The target, a DUF1971 domain-containing protein from Rhodobacterales: MTDMLPKNAVHYATSRFTHETLPDKLRKDHSTKAGVWGLLVVQSGELLLRREDKEDFVITAGEVAVFAPQEVHSIEAMDNVEFEVQFHRQEAPDAA

The starting binder, a nanobody: QVQLQESGGGLVQAGGSLRLSCAASGRTSGIAMMGWFRQAPGTEREFVAAILVKSGITYYADSVKGRFTISIDKAKNTVYLQMNSLKPEDTAVYYCAAYVLLTPSEVERYWGQGTQVTVSS

Computed backbone of the complex, before any changes:
Amino acid sequence: MTDMLPKNAVHYATSRFTHETLPDKLRKDHSTKAGVWGLLVVQSGELLLRREDKEDFVITAGEVAVFAPQEVHSIEAMDNVEFEVQFHRQEAPDAA
Amino acid sequence: QVQLQESGGGLVQAGGSLRLSCAASGRTSGIAMMGWFRQAPGTEREFVAAILVKSGITYYADSVKGRFTISIDKAKNTVYLQMNSLKPEDTAVYYCAAYVLLTPSEVERYWGQGTQVTVSS
Repeated sequence: MTDMLPKNAVHYATSRFTHETLPDKLRKDHSTKAGVWGLLVVQSGELLLRREDKEDFVITAGEVAVFAPQEVHSIEAMDNVEFEVQFHRQEAPDAA
Repeated sequence: QVQLQESGGGLVQAGGSLRLSCAASGRTSGIAMMGWFRQAPGTEREFVAAILVKSGITYYADSVKGRFTISIDKAKNTVYLQMNSLKPEDTAVYYCAAYVLLTPSEVERYWGQGTQVTVSS
């Protein structure tokens, strides 16, 4: 399990959210597909990140977090939060 | 523009210890996370440990939990990796990495040049 993007991860999409726009899907336990990493970046405010087998933590502006592929997570947004998820894929996850 | 400089690598016998350092310089005010990767010949670079600069929360690869400890001196913008109970399988070039927020939306990752750790049996 890793908490930084692998060297070969390539950014391909970004989704931006506020407290008001956060989909219910992300508030529930969910995961990314195999090979898909997320880099969570908080621009303002706070959110609570829950991840499988890790301590929950409150992320504030200036902090980042990583979702590993298939890692179950959920987001609880506080008022006034603005954040984004920068999605990355591994081009070739192993030598194969 | 952040420069990362690793130090502290070397040759050590199995069971021994080493402490790696990574000093960040340049525009360091936006550093959000620092960590270590390693790469053995013929393998992909793999995650070892990370620390969140603001909160001090740490993360470890399963293969190093209980043996390695990451820490940070925020005043010096320097992260350390204390490596205990070293095994030949820990032999690799160890790379420092940092995530830097250039703006609230622009995250860049920086790498050091690496420091060799060799663990002999």

The site combined the target's N-terminal loop (M1 to K7), a stretch from K54 to V66, and strand residues including L39, V41, Q43 and Q86. The binder's framework and all three CDR loops touched it. Numbering is sequential along each chain, not an antibody scheme. Every structure and outcome here was predicted by computation, and none was measured.

Trial 1 made the binder changes M33->Q and Y99->L. Their predicted consequence was greatly weakened binding. M33 (CDR1) and Y99 (CDR3) had both packed against target M4 and V64, and Y99 had also hydrogen-bonded to the target's L5 backbone. No reliable pose emerged, perhaps because this hydrophobic patch lost too much cover.

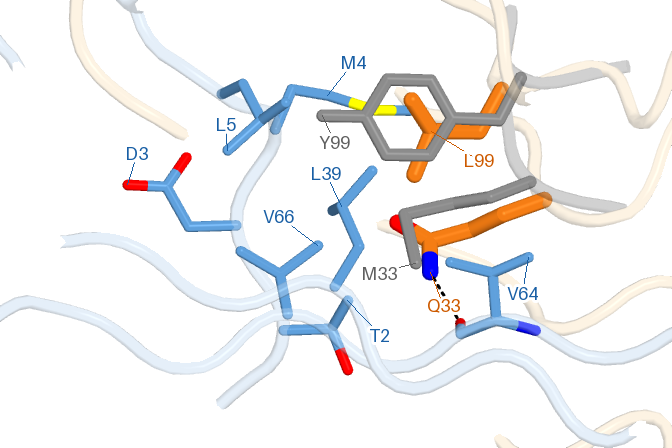
Y99->L and M33->Q near target M4, L5 and V64, with old side chains gray, new ones orange and target residues blue. In every panel, a dashed line is a polar contact in that particular model; some don't hold up in repeat predictions, and the text doesn't count them.

In trial 2, Y99->E with E108->Y was predicted to reduce affinity sharply compared with the current lead, still the starting design. Binder E108 (CDR3) had no steady contact to lose. The pose was uncertain, but a carboxylate would plausibly suit the nonpolar surroundings of Y99 poorly.

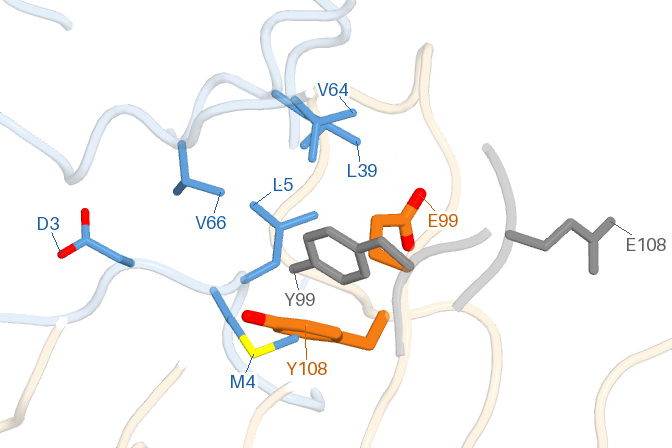
Y99->E and E108->Y, laid onto the earlier pose, near target M4, L5 and L39.

Trial 3's L52->F and R109->Y made for a much worse predicted binder. L52 (CDR2) had rested on target F57, while R109 (CDR3) had hydrogen-bonded to the target backbone from L5 to K7. Tyrosine lacks arginine's array of donors, though without a trustworthy pose the cause stayed open.

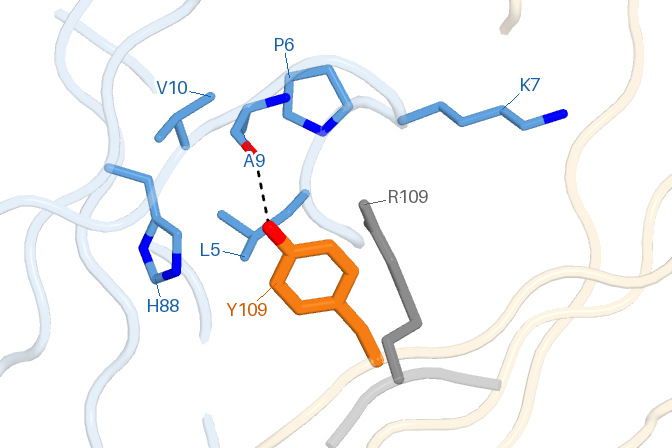
R109->Y beside target L5, P6 and K7.

Trial 4 paired G35->Q with L52->A, and the modelled consequence was far weaker binding. Binder G35 (CDR1) had only grazed target M4. Glutamine may have crowded that spot, and alanine offers target F57 little surface, but the complex could not be placed confidently.

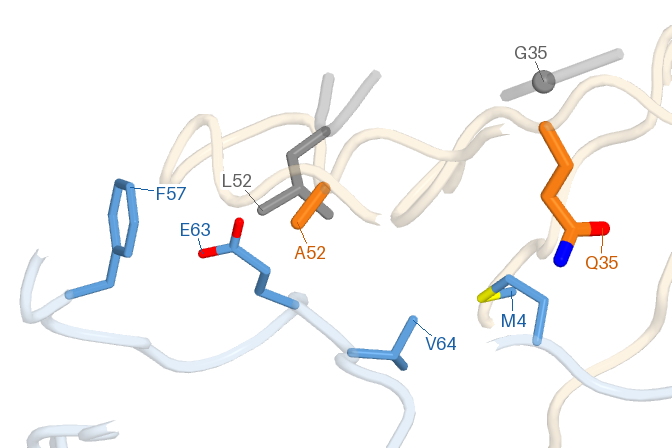
L52->A and G35->Q near target M4 and F57.

In trial 5, M33->I with L52->K was predicted to lower affinity greatly. The changes put a branched side chain where methionine had met target M4 and V64, and a charge where leucine had met target F57. No dependable pose showed which mattered.

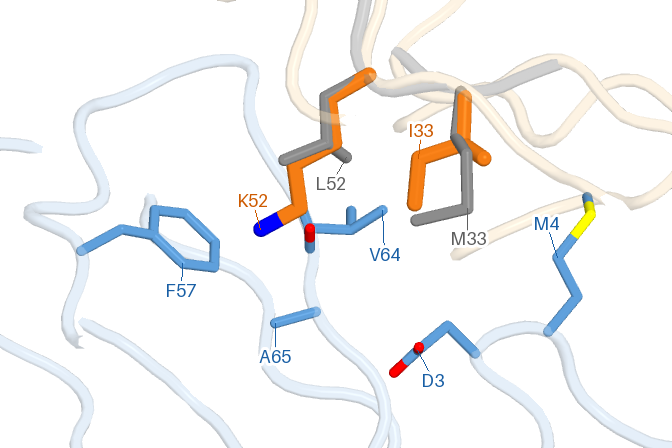
L52->K and M33->I, laid onto the earlier pose, near target M4, F57 and V64.

Trial 6's K54->R and Y99->W gave a far worse binder in prediction. Binder K54 (CDR2) had hydrogen-bonded to target T60 and lain against E63. The pose was unresolved, but tryptophan, though aromatic, may not reproduce tyrosine's bond to the target backbone.

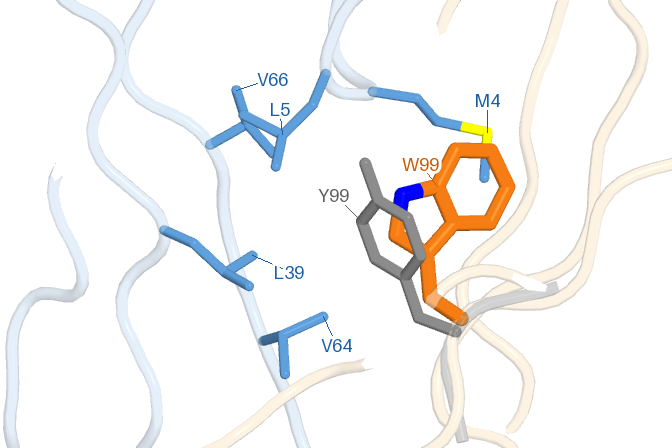
Y99->W, laid onto the earlier pose, near target M4, L5 and V64.

Trial 7 combined G35->S and L52->D, with much weaker binding as the computed consequence. Aspartate is an unlikely partner for the ring of target F57, although this variant too lacked a convincing pose. The starting design remained the current lead.

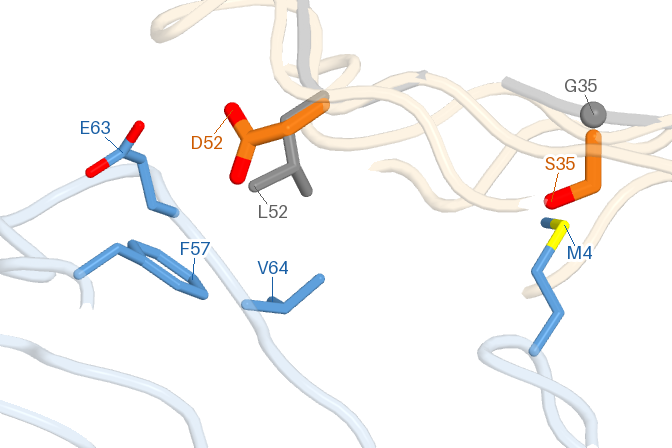
L52->D and G35->S, laid onto the earlier pose, near target M4 and F57.

In trial 8, P104->S with S105->R was predicted to enhance affinity. Both CDR3 positions kept their backbone hydrogen bonds, to target Q43 and Q86 respectively. R105 added a salt bridge to target E84 and packed against Q43, E84 and R16, despite sharing R16's charge. Binder R109 traded its bonds to the target's L5 and K7 backbone for one to A9. The salt bridge was a plausible source of the gain, though neither change was tested alone. Both were carried forward in the current lead.

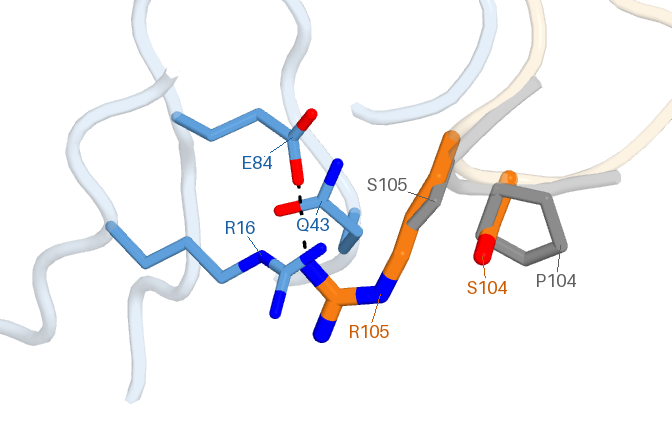
S105->R and P104->S beside target R16, Q43 and E84.

Trial 9's I57->V and S104->I made for a much poorer predicted binder. Binder V57 (CDR2) still touched target F57, and I104 retained the contacts with target Q43. Binder Y99 replaced L101 against target V64. These small shifts did not explain so large a loss.

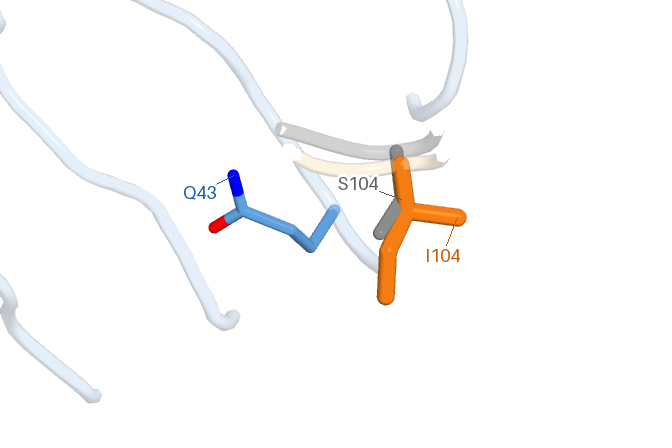
S104->I beside target Q43.

Trial 10 introduced G35->V and L52->W, and the expected consequence was weaker binding. W52 kept target F57, reached M4 and hydrogen-bonded to the V64 backbone. However, binder A50 and Y99 lost target M4, and binder R45 lost K7. The added bulk may have displaced existing packing.

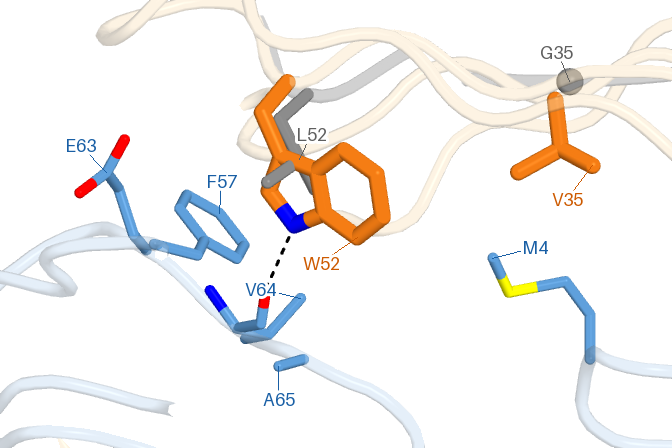
L52->W and G35->V near target M4, F57 and V64.

In trial 11, A32->N with R105->F was predicted to cut affinity severely. Binder A32 (CDR1) had packed on target V64, a nonpolar partner for an amide, and phenylalanine cannot form a salt bridge with target E84. Either could have contributed, as no credible pose was found.

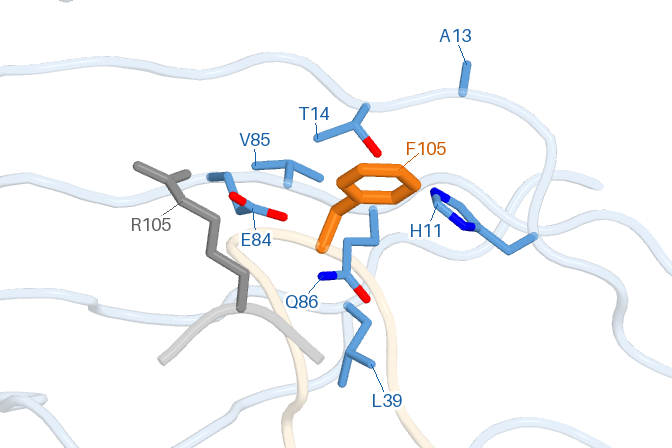
R105->F, laid onto the earlier pose, near target E84 and Q86.

Trial 12's M33->Q and R105->S produced a far worse modelled binder. Q33 lost target M4 and only brushed V64. S105 kept the backbone bond to target Q86 but gave up the salt bridge and packing. Both ends of the interface thinned, which probably explained the drop.

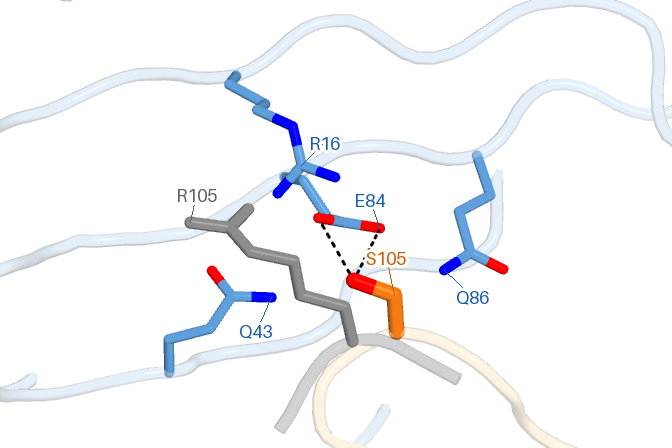
R105->S near target R16, Q43, E84 and Q86.

Trial 13 made the CDR2 changes L52->N and Y59->Q, whose predicted consequence was stronger binding. N52 stayed against target F57. Q59 gave up tyrosine's contact and hydrogen bond with target R51, kept target D3 and K54, and reached M1. Binder F47 also gained target M1, and Y99 gained V64. The slimmer Q59 may have let the target's N-terminus settle closer, but the credit could not be divided. The current lead now carried both changes.

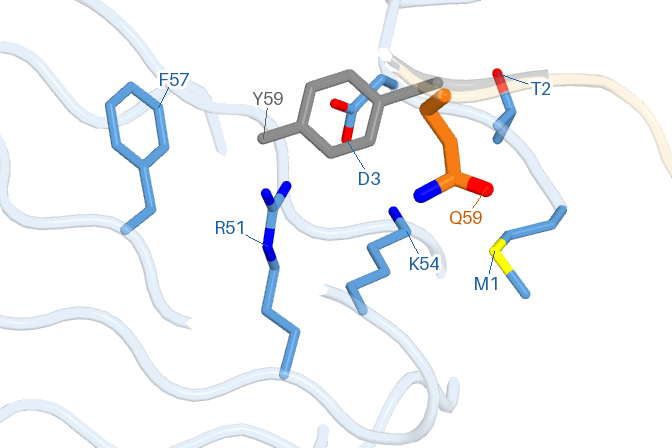
Y59->Q near target M1, D3, R51 and K54.

In trial 14, N52->T with S55->R was predicted to reduce affinity. R55 (CDR2), replacing a serine that scarcely met the target, formed a salt bridge with target E63 and a hydrogen bond to the V58 backbone. But T52 left target F57, binder F47 lost M1, and Y99 lost V64. The new polar contacts apparently did not repay the lost packing.

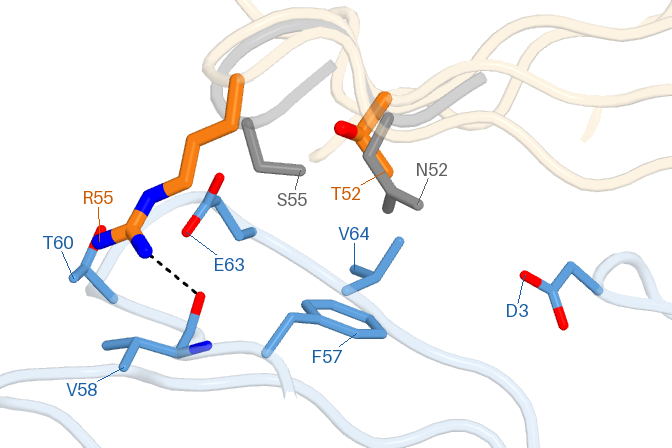
S55->R and N52->T near target F57, V58 and E63.

Trial 15's N52->F and Y99->L made for a much worse binder in the model. F52 packed on target F57 and A65, but L99 retained only M4, losing V64, L5 and the backbone hydrogen bond. Binder M33, R45 and Q59 also shed contacts, suggesting a broadly loosened interface.

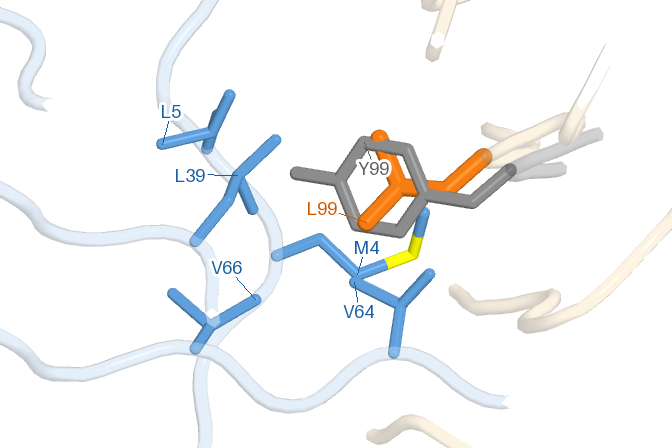
Y99->L near target M4, L5 and V64.

Trial 16 combined R105->S and R109->Q, with weaker binding as the predicted consequence. S105 held target E84 by a hydrogen bond instead of a salt bridge. Q109 bonded to the target's L5 backbone but no longer to P6 or K7. Shorter, neutral side chains seemed only partial substitutes for these arginines.

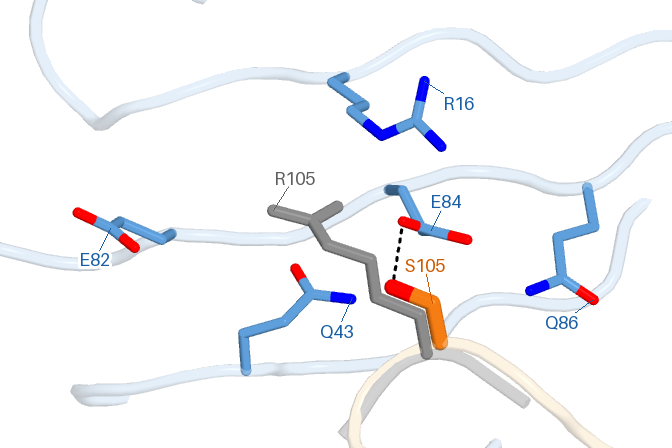
R105->S near target R16, E84 and Q86.

In trial 17, Y99->Q with L101->I was expected to lower affinity. Q99 hydrogen-bonded to the target backbone at D3 and L5, and I101 (CDR3) added target E63 to G62 and V64. Yet position 99 stopped packing on L5 and V64, and binder M33 and F47 lost contacts. Hydrogen bonding apparently could not replace the ring's packing.

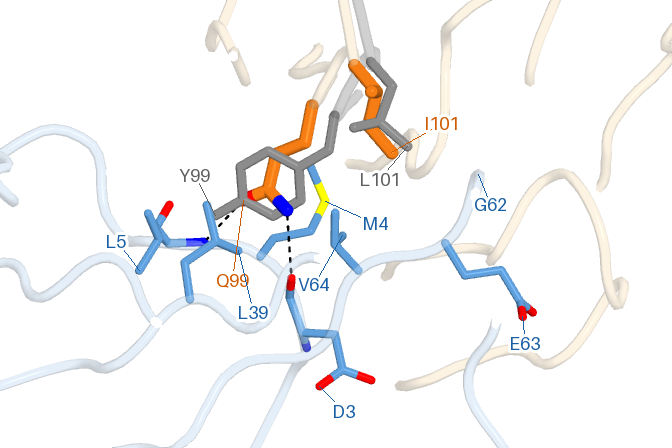
Y99->Q and L101->I near target D3, M4, L5 and V64.

Trial 18's G35->N and R105->Y gave a far worse predicted binder. The nanobody adopted a different pose, with N35 bonded to the target's G62 backbone and Y105 against target W37, V66, A68 and P69. Losing the E84 salt bridge or crowding position 35 may have disfavored the original arrangement.

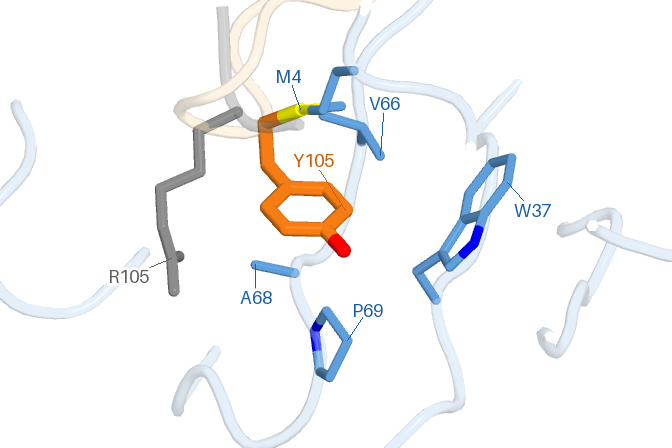
R105->Y, with the old binder laid onto the new pose, near target W37, V66, A68 and P69.

The best design came from trial 13 and carried L52->N, Y59->Q, P104->S and S105->R. It was predicted to bind far better than the start, with moderate confidence in its interface.

Its sequence: QVQLQESGGGLVQAGGSLRLSCAASGRTSGIAMMGWFRQAPGTEREFVAAINVKSGITQYADSVKGRFTISIDKAKNTVYLQMNSLKPEDTAVYYCAAYVLLTSREVERYWGQGTQVTVSS

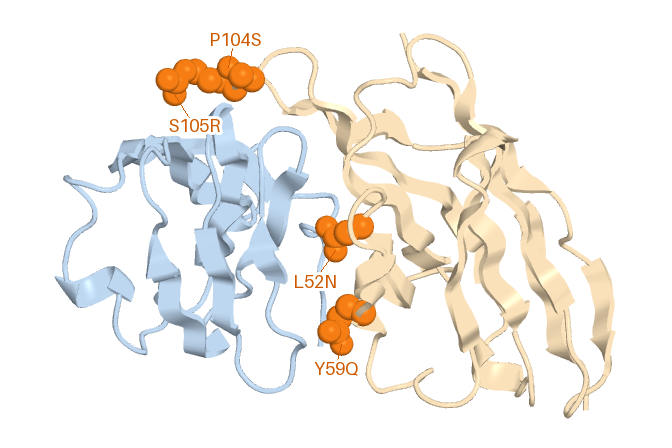
The whole final complex, with the target pale blue, the binder pale orange and changed side chains as orange spheres.

For this target, the predictions favor nonpolar cover over its M4, L5 and V64, supplied by binder M33, F37, F47 and Y99, with L101 and V107 covering neighboring surface. Tyrosine at 99 offers both a ring and a backbone hydrogen bond. They also favor long, positive side chains at binder 105, facing target E84, and at 109, along the target's L5 to K7 backbone. In CDR2, the preferred pair is a compact asparagine at 52 against target F57 and glutamine at 59 near the target's N-terminus.

The predictions discourage replacing binder M33 or Y99, enlarging G35, putting charges or aromatic rings at 52, removing the charge at 105, and gaining polar contacts at the cost of packing. Since every trial changed two residues, each single-position preference remains an inference.